# Mutational analysis of a minibinder against a thioredoxin domain-containing protein

The target was a thioredoxin domain-containing protein.

Target sequence: MKYLVTAVMLMLFVSCKDSAKENTFKEVDFSQLEHVLNKQDNKTYVVNFWATWCAPCVKELPYFEKLNKDYKDKNVEVILVSLDFPKHFDTKLKTFVKENQLQSQLYALNDMDSNTWIPKVDKDWSGAIPATLIFNSKKRAFYEQPFEYNQLQDTLNQFLN

Starting binder sequence: DMEELFQELNRLREKLRELKEGYKKGGDKERLKKEAKELLDEIIDFKELIKKLREEEERTNNDPENISEYFRIENFLDYMIGKARKLIEKLEAQ

All structures and binding effects were predicted computationally, and none was measured.

## 1. Y79M

Y79M was assessed, and the candidate was predicted to underperform the starting sequence. Binder Y79, on helix 3, had rested against target N115, I118, P119 and S126 and hydrogen-bonded to the W125 backbone. Methionine offers neither the ring nor the hydroxyl, a plausible cause, although this candidate could not be placed reliably on the target. The mutation was discarded.

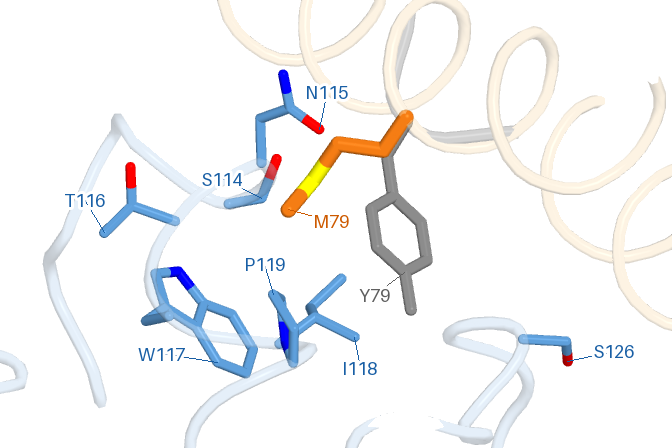
Y79M overlaid on the earlier pose near target N115, I118, P119 and S126, with the old side chain gray, the new one orange and target residues blue. Dashes in these pictures mark polar contacts in a single prediction; the description keeps to bonds found in a majority of the models.

## 2. R72M

R72M rendered the modelled binder less sticky toward the target and was dropped. On helix 3, R72 had lain against target P86 and M112 and formed a hydrogen bond with N110. Losing that bond with nothing to replace it may have mattered, but the new binding geometry was too uncertain to tell.

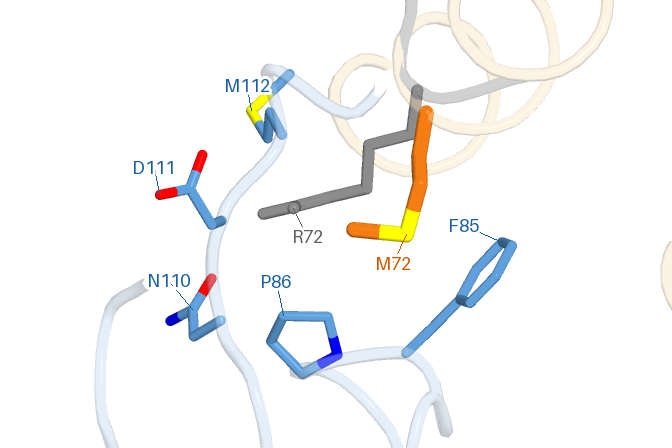
R72M beside target F85, P86, N110 and M112.

## 3. N10R/R13W/E14N

When N10R/R13W/E14N was made, predicted binding went down sharply, and the parent sequence was retained. On helix 1, N10 had contacted target W53 and the I129 backbone, R13 had engaged target G127 and A128, and E14 had grazed A128. No dependable complex emerged, and the loss could not be assigned to any one mutation.

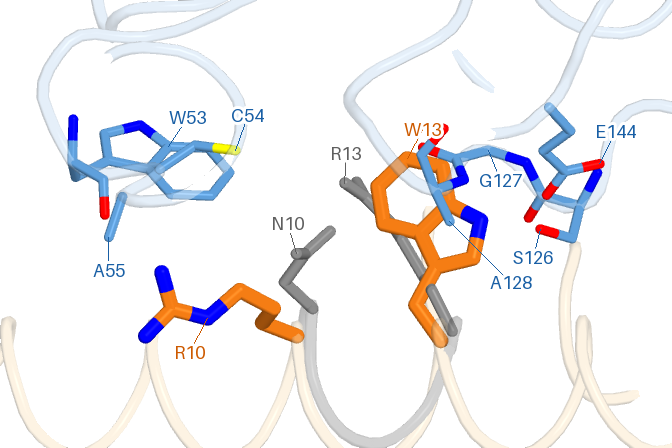
R13W and N10R overlaid on the earlier pose near target W53, C54, G127 and A128.

## 4. N10Q/E69L/F76N

On assessment, N10Q/E69L/F76N was predicted to fall far short of the parent sequence and was rejected. It lengthened the amide beside target W53, removed a charge beside target F85, and replaced the ring that met target S114, W117 and I118 with a small polar group. Without a trustworthy pose, these effects remained unresolved.

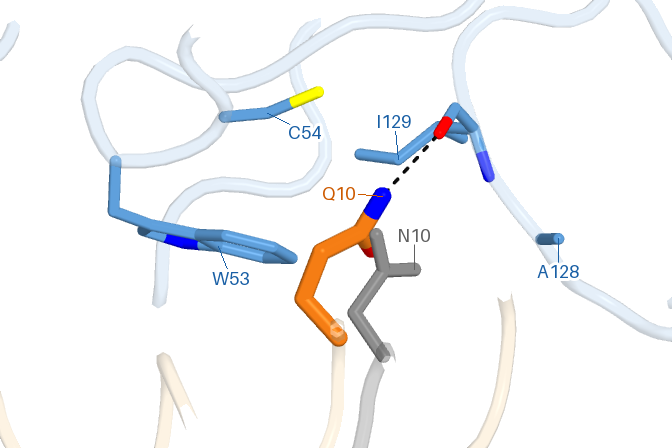
N10Q beside target W53, C54, A128 and I129.

## 5. R13M

R13M made the binder much stickier in the prediction and was carried forward. R13 had contacted target G127 and A128, with a hydrogen bond to the G127 backbone, whereas M13 kept only the A128 contact. Elsewhere, binder L16 reached target S126, K20 formed a salt bridge with target E144, and E69 hydrogen-bonded to target H88. The smaller, uncharged side chain may have let both helices settle more favorably.

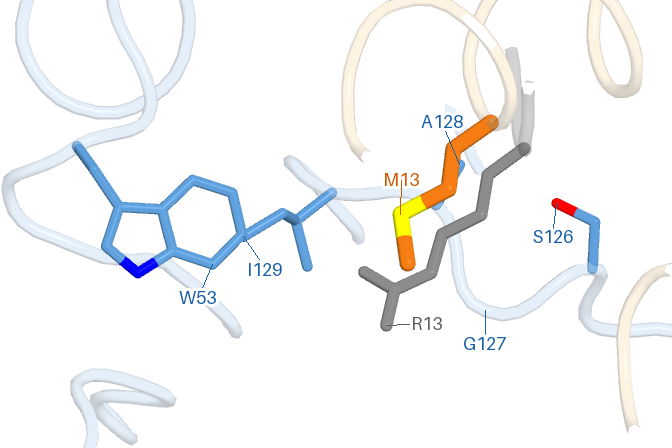
R13M among target W53, S126, G127 and A128.

## 6. E69K

With E69K introduced into the new parent sequence, computed binding fell steeply, so glutamate was kept. Binder E69 had leaned on target F85 and hydrogen-bonded to H88. Lysine would bring a positive charge near target K87, suggesting repulsion, though no reliable pose was available to support this.

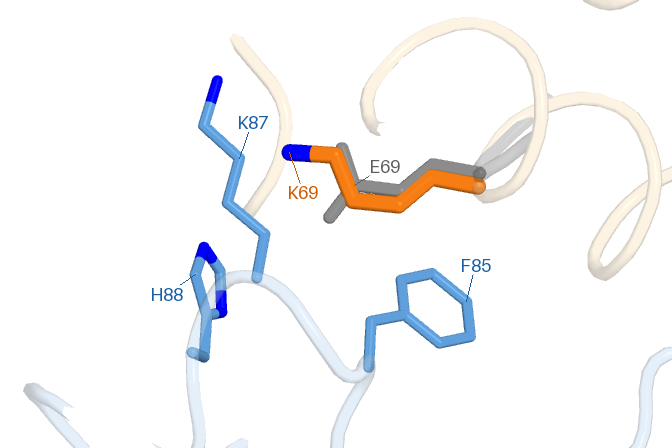
E69K near target F85, K87 and H88.

## 7. Q7L

Q7L was evaluated, and the candidate was predicted to perform like the parent sequence. Neither glutamine nor leucine at this helix 1 position held a persistent contact with the target, so the added hydrophobic surface apparently found no partner. The mutation was not adopted.

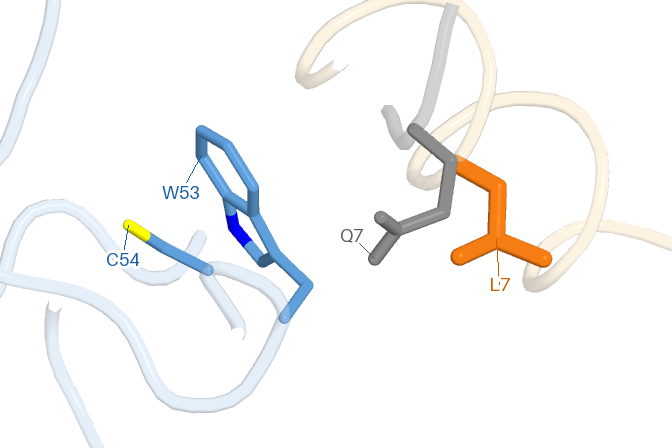
Q7L near target W53 and C54.

## 8. Y79R

Y79R left the modelled binder far less sticky and was discarded. Arginine preserved the hydrogen bond to the target W125 backbone and the packing against I118 and P119, but lost N115 and S126. Binder S68 gained a contact with target M112, while L16 left target S126 and the hydrogen bonds to target H88 and N110 disappeared. A flexible hydrogen-bond donor appeared unable to replace the flat tyrosine ring.

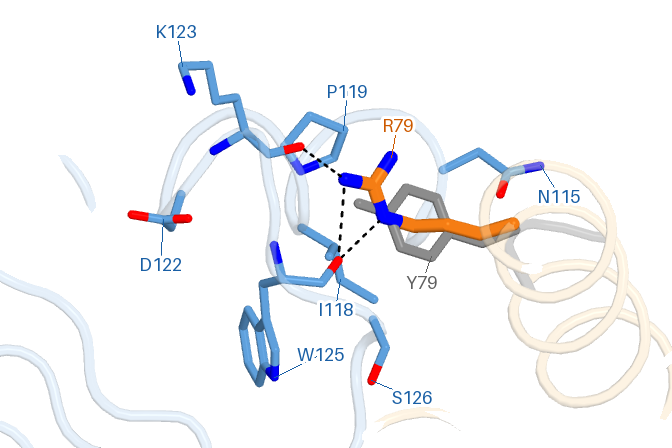
Y79R among target N115, I118, P119, W125 and S126.

## 9. R17M/D78S/Y79L

When R17M/D78S/Y79L was made, expected binding dropped substantially, and none of the mutations was kept. Binder residue 17 exchanged target E144 for P130 and Q145, and residue 78 lost a marginal contact with target N115. L79 still met target I118 and S126 but gave up N115, P119 and the W125 hydrogen bond. This matched the earlier losses on replacing Y79, although its share was not isolated.

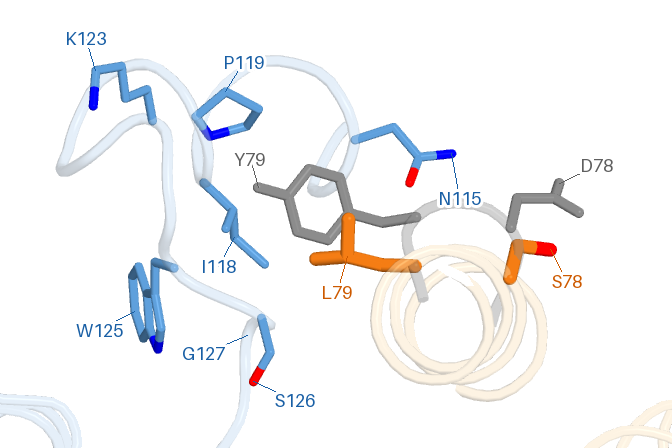
Y79L and D78S near target N115, I118, P119, W125 and S126.

## 10. F76I

F76I was assessed, and the candidate was predicted to outperform the parent sequence, which it replaced. On helix 3, F76 had faced target S114, W117 and I118, whereas I76 packed against target F85. Binder K20 also gained packing with target D124. A compact, branched hydrophobe seemingly fitted here better than the larger ring.

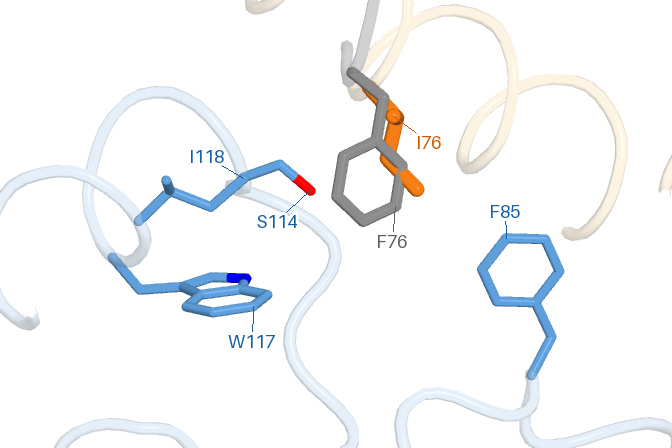
F76I among target F85, S114, W117 and I118.

## 11. F71Y/I73D/K83F

F71Y/I73D/K83F rendered the binder much less sticky in the model and was rejected. Y71 lost a faint contact with target M112, and D73 only brushed target F85, against which isoleucine had packed. F83 traded a hydrogen bond to the target K123 backbone for packing along D124, W125 and S126. Helix 1 gained contacts at target G127 and A128 but lost others at W53 and H88. Placing a carboxylate beside an aromatic ring was one possible cause.

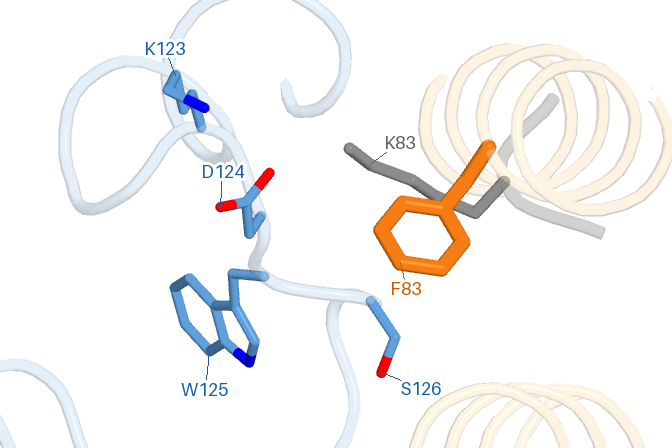
K83F beside target K123, D124, W125 and S126.

## 12. S68Y

With S68Y in place, predicted binding went down sharply, and the parent sequence stood. Serine had scarcely reached target M112, whereas tyrosine packed against P86 and M112 and hydrogen-bonded to N110. However, binder L9 and M13 lost target W53 and F6 lost target H88, as binder M2 and E3 made new contacts. The local gain may have come at the expense of helix 1 seating in this background.

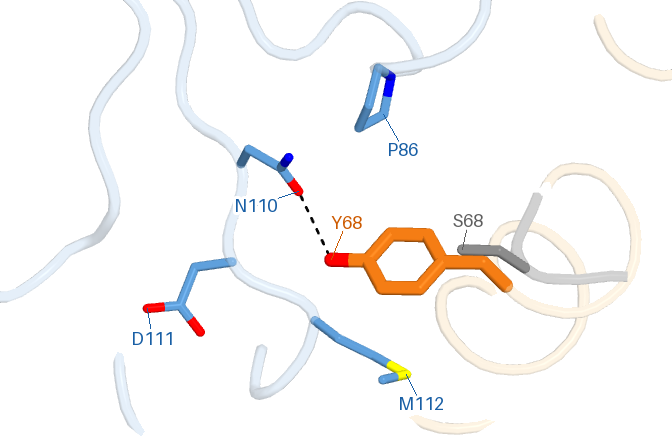
S68Y beside target P86, N110, D111 and M112.

## 13. E69Y

Assessment of E69Y predicted a binder far weaker than the parent sequence, and it was dropped. Tyrosine stayed against target F85 but lacked the salt bridge to K87 and the contacts with H88. Binder R72 also lost target F85, and K20 its packing on target D124. The bulky ring may have fitted too poorly to compensate for the polar contacts it removed.

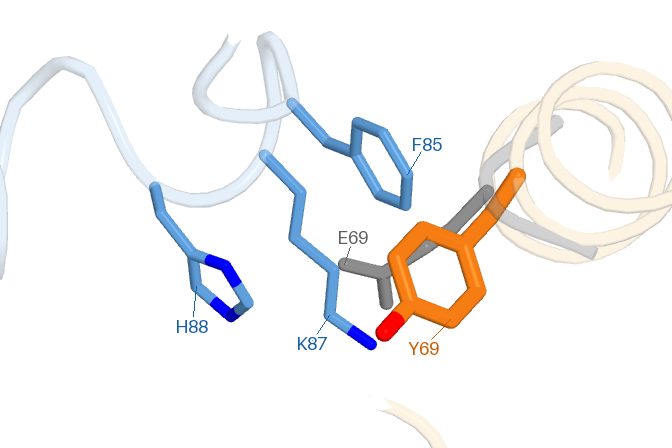
E69Y near target F85, K87 and H88.

## 14. F6H/K20E/K83R

F6H/K20E/K83R made the modelled binder far less sticky and was not retained. H6 kept target W53 and F85 but lost H88. E20 forfeited lysine's interactions with target D124 and E144, consistent with repulsion between acids, and R83 lacked the hydrogen bond to the target K123 backbone. The whole binder shifted, with L9, M13 and L16 losing contacts, so no single cause could be identified.

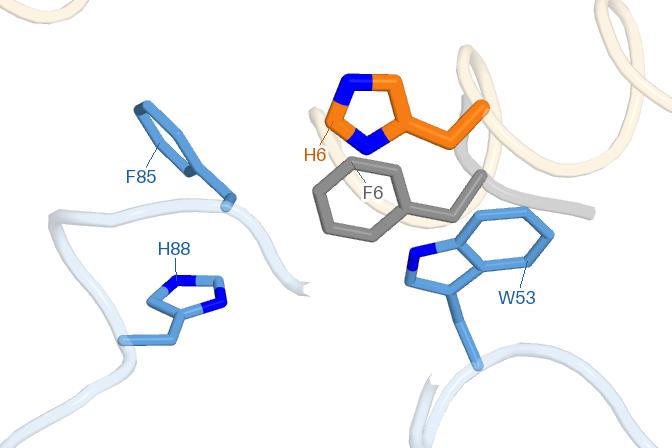
F6H among target W53, F85 and H88.

## 15. E69L

When E69L was made alone, computed binding stayed about level, and E69 was kept. Leucine packed against target F85 and K87 without the salt bridge or the H88 hydrogen bond. Binder R17 gained target A128, while L9 lost target W53. The polar contacts of E69 thus appeared replaceable by a modest aliphatic side chain, though not by lysine or tyrosine.

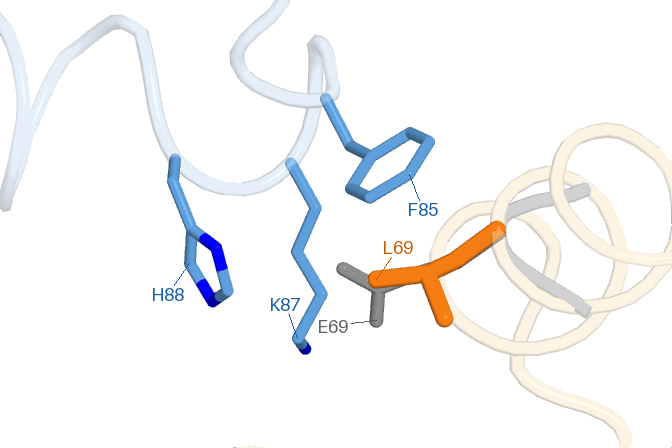
E69L near target F85, K87 and H88.

## 16. R17N/I73L/D78S

R17N/I73L/D78S was evaluated, predicted to underperform the parent sequence by a wide margin, and discarded. N17 still met target E144 and S78 still skimmed target N115, but L73 no longer reached target F85. Contacts with target W53 moved from binder L9 and M13 toward E3 and Q7. The shape of I73 may have mattered, although that position was never mutated alone.

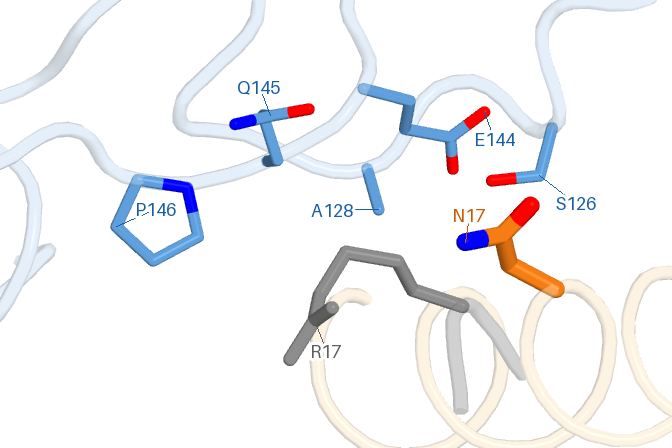
R17N near target S126, A128, E144 and Q145.

## 17. N10F/S68Y/R72M

N10F/S68Y/R72M rendered the binder stickier in the prediction, and all three mutations were carried forward. F10 extended the contact with target W53 to C54 and P56. Y68 lay against target P86, N110 and M112 and hydrogen-bonded to N110, as R72 had done, while M72 preserved the packing on target F85, P86 and M112. Binder Q7 gained a hydrogen bond to the target W53 backbone and F71 settled against target M112, although L9, K20 and E69 lost some packing.

S68Y and R72M had each been unfavorable alone, the latter in the starting sequence. Tyrosine may have supplied the bond that methionine could not, while methionine made room for the ring. Alternatively, F10 may have driven the gain, since N10F was not tested separately.

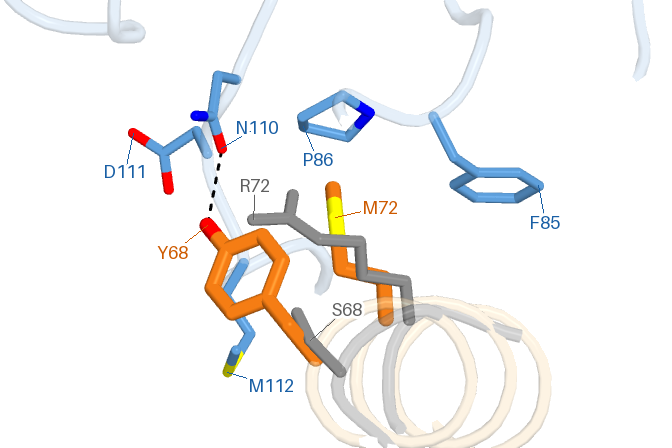
R72M and S68Y beside target F85, P86, N110 and M112.

## 18. E14V/E65Y/N75R

When E14V/E65Y/N75R was added, predicted binding went down, and the mutations were discarded. V14 lost a glancing contact with target I129, and Y65 gained packing against target K87. R75 touched target M112 but lacked asparagine's hydrogen bond to its backbone. That loss may have contributed, despite a new backbone hydrogen bond between binder Y79 and target N115.

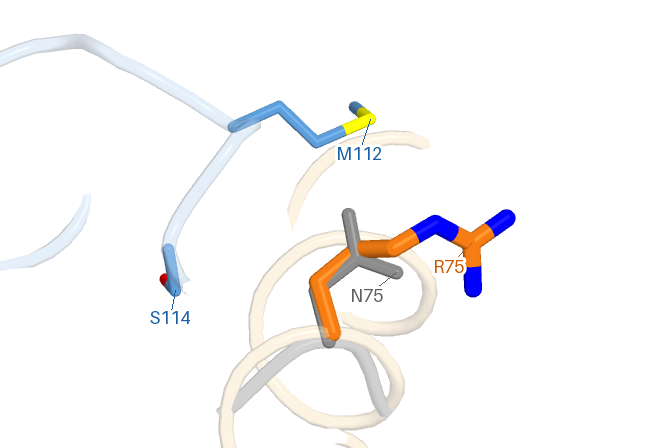
N75R beside target M112 and S114.

## Final design and interface requirements

The best design was candidate 17, which carried N10F/R13M/S68Y/R72M/F76I and was predicted to bind far better than the starting sequence, with a confidently modelled interface.

Final binder sequence: DMEELFQELFRLMEKLRELKEGYKKGGDKERLKKEAKELLDEIIDFKELIKKLREEEERTNNDPENIYEYFMIENILDYMIGKARKLIEKLEAQ

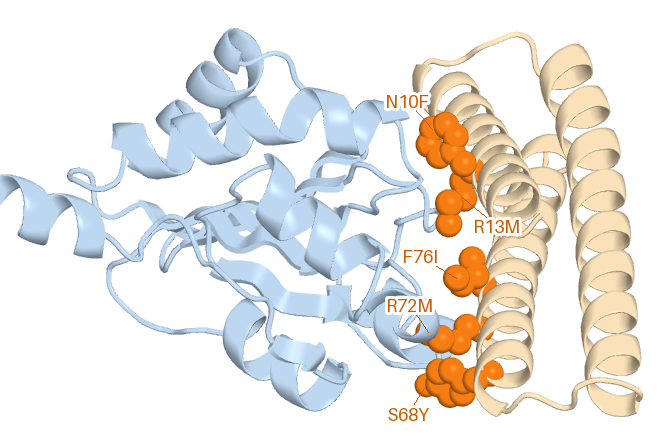
The final complex, with the target pale blue, the binder pale orange and side chains that differ from the start shown as orange spheres.

On binder helix 1, the predictions favored nonpolar side chains around target W53: aromatic F6 and F10, and methionine instead of arginine at position 13, the single mutation with the largest gain. Charged residues flanked this patch, with binder E3 opposite target K92 and binder K20 opposite target D124 and E144.

On helix 3, they favored the compact hydrophobes I73 and I76 against target F85, and tyrosine at position 79 to cover target I118 and P119 while bonding to the W125 backbone. Binder N75 and K83 supplied further hydrogen bonds to the target backbone, and position 69 accepted glutamate or leucine. Y68 and M72 suited the surface around target P86, N110 and M112, but were favored only when introduced together with F10.

The predictions argued against replacing binder Y79, placing lysine or tyrosine at position 69, or making S68Y or R72M alone. Mutations at binder F6, K20, I73, N75 and K83 also accompanied losses, but only in combinations, so the case for preserving each was less certain.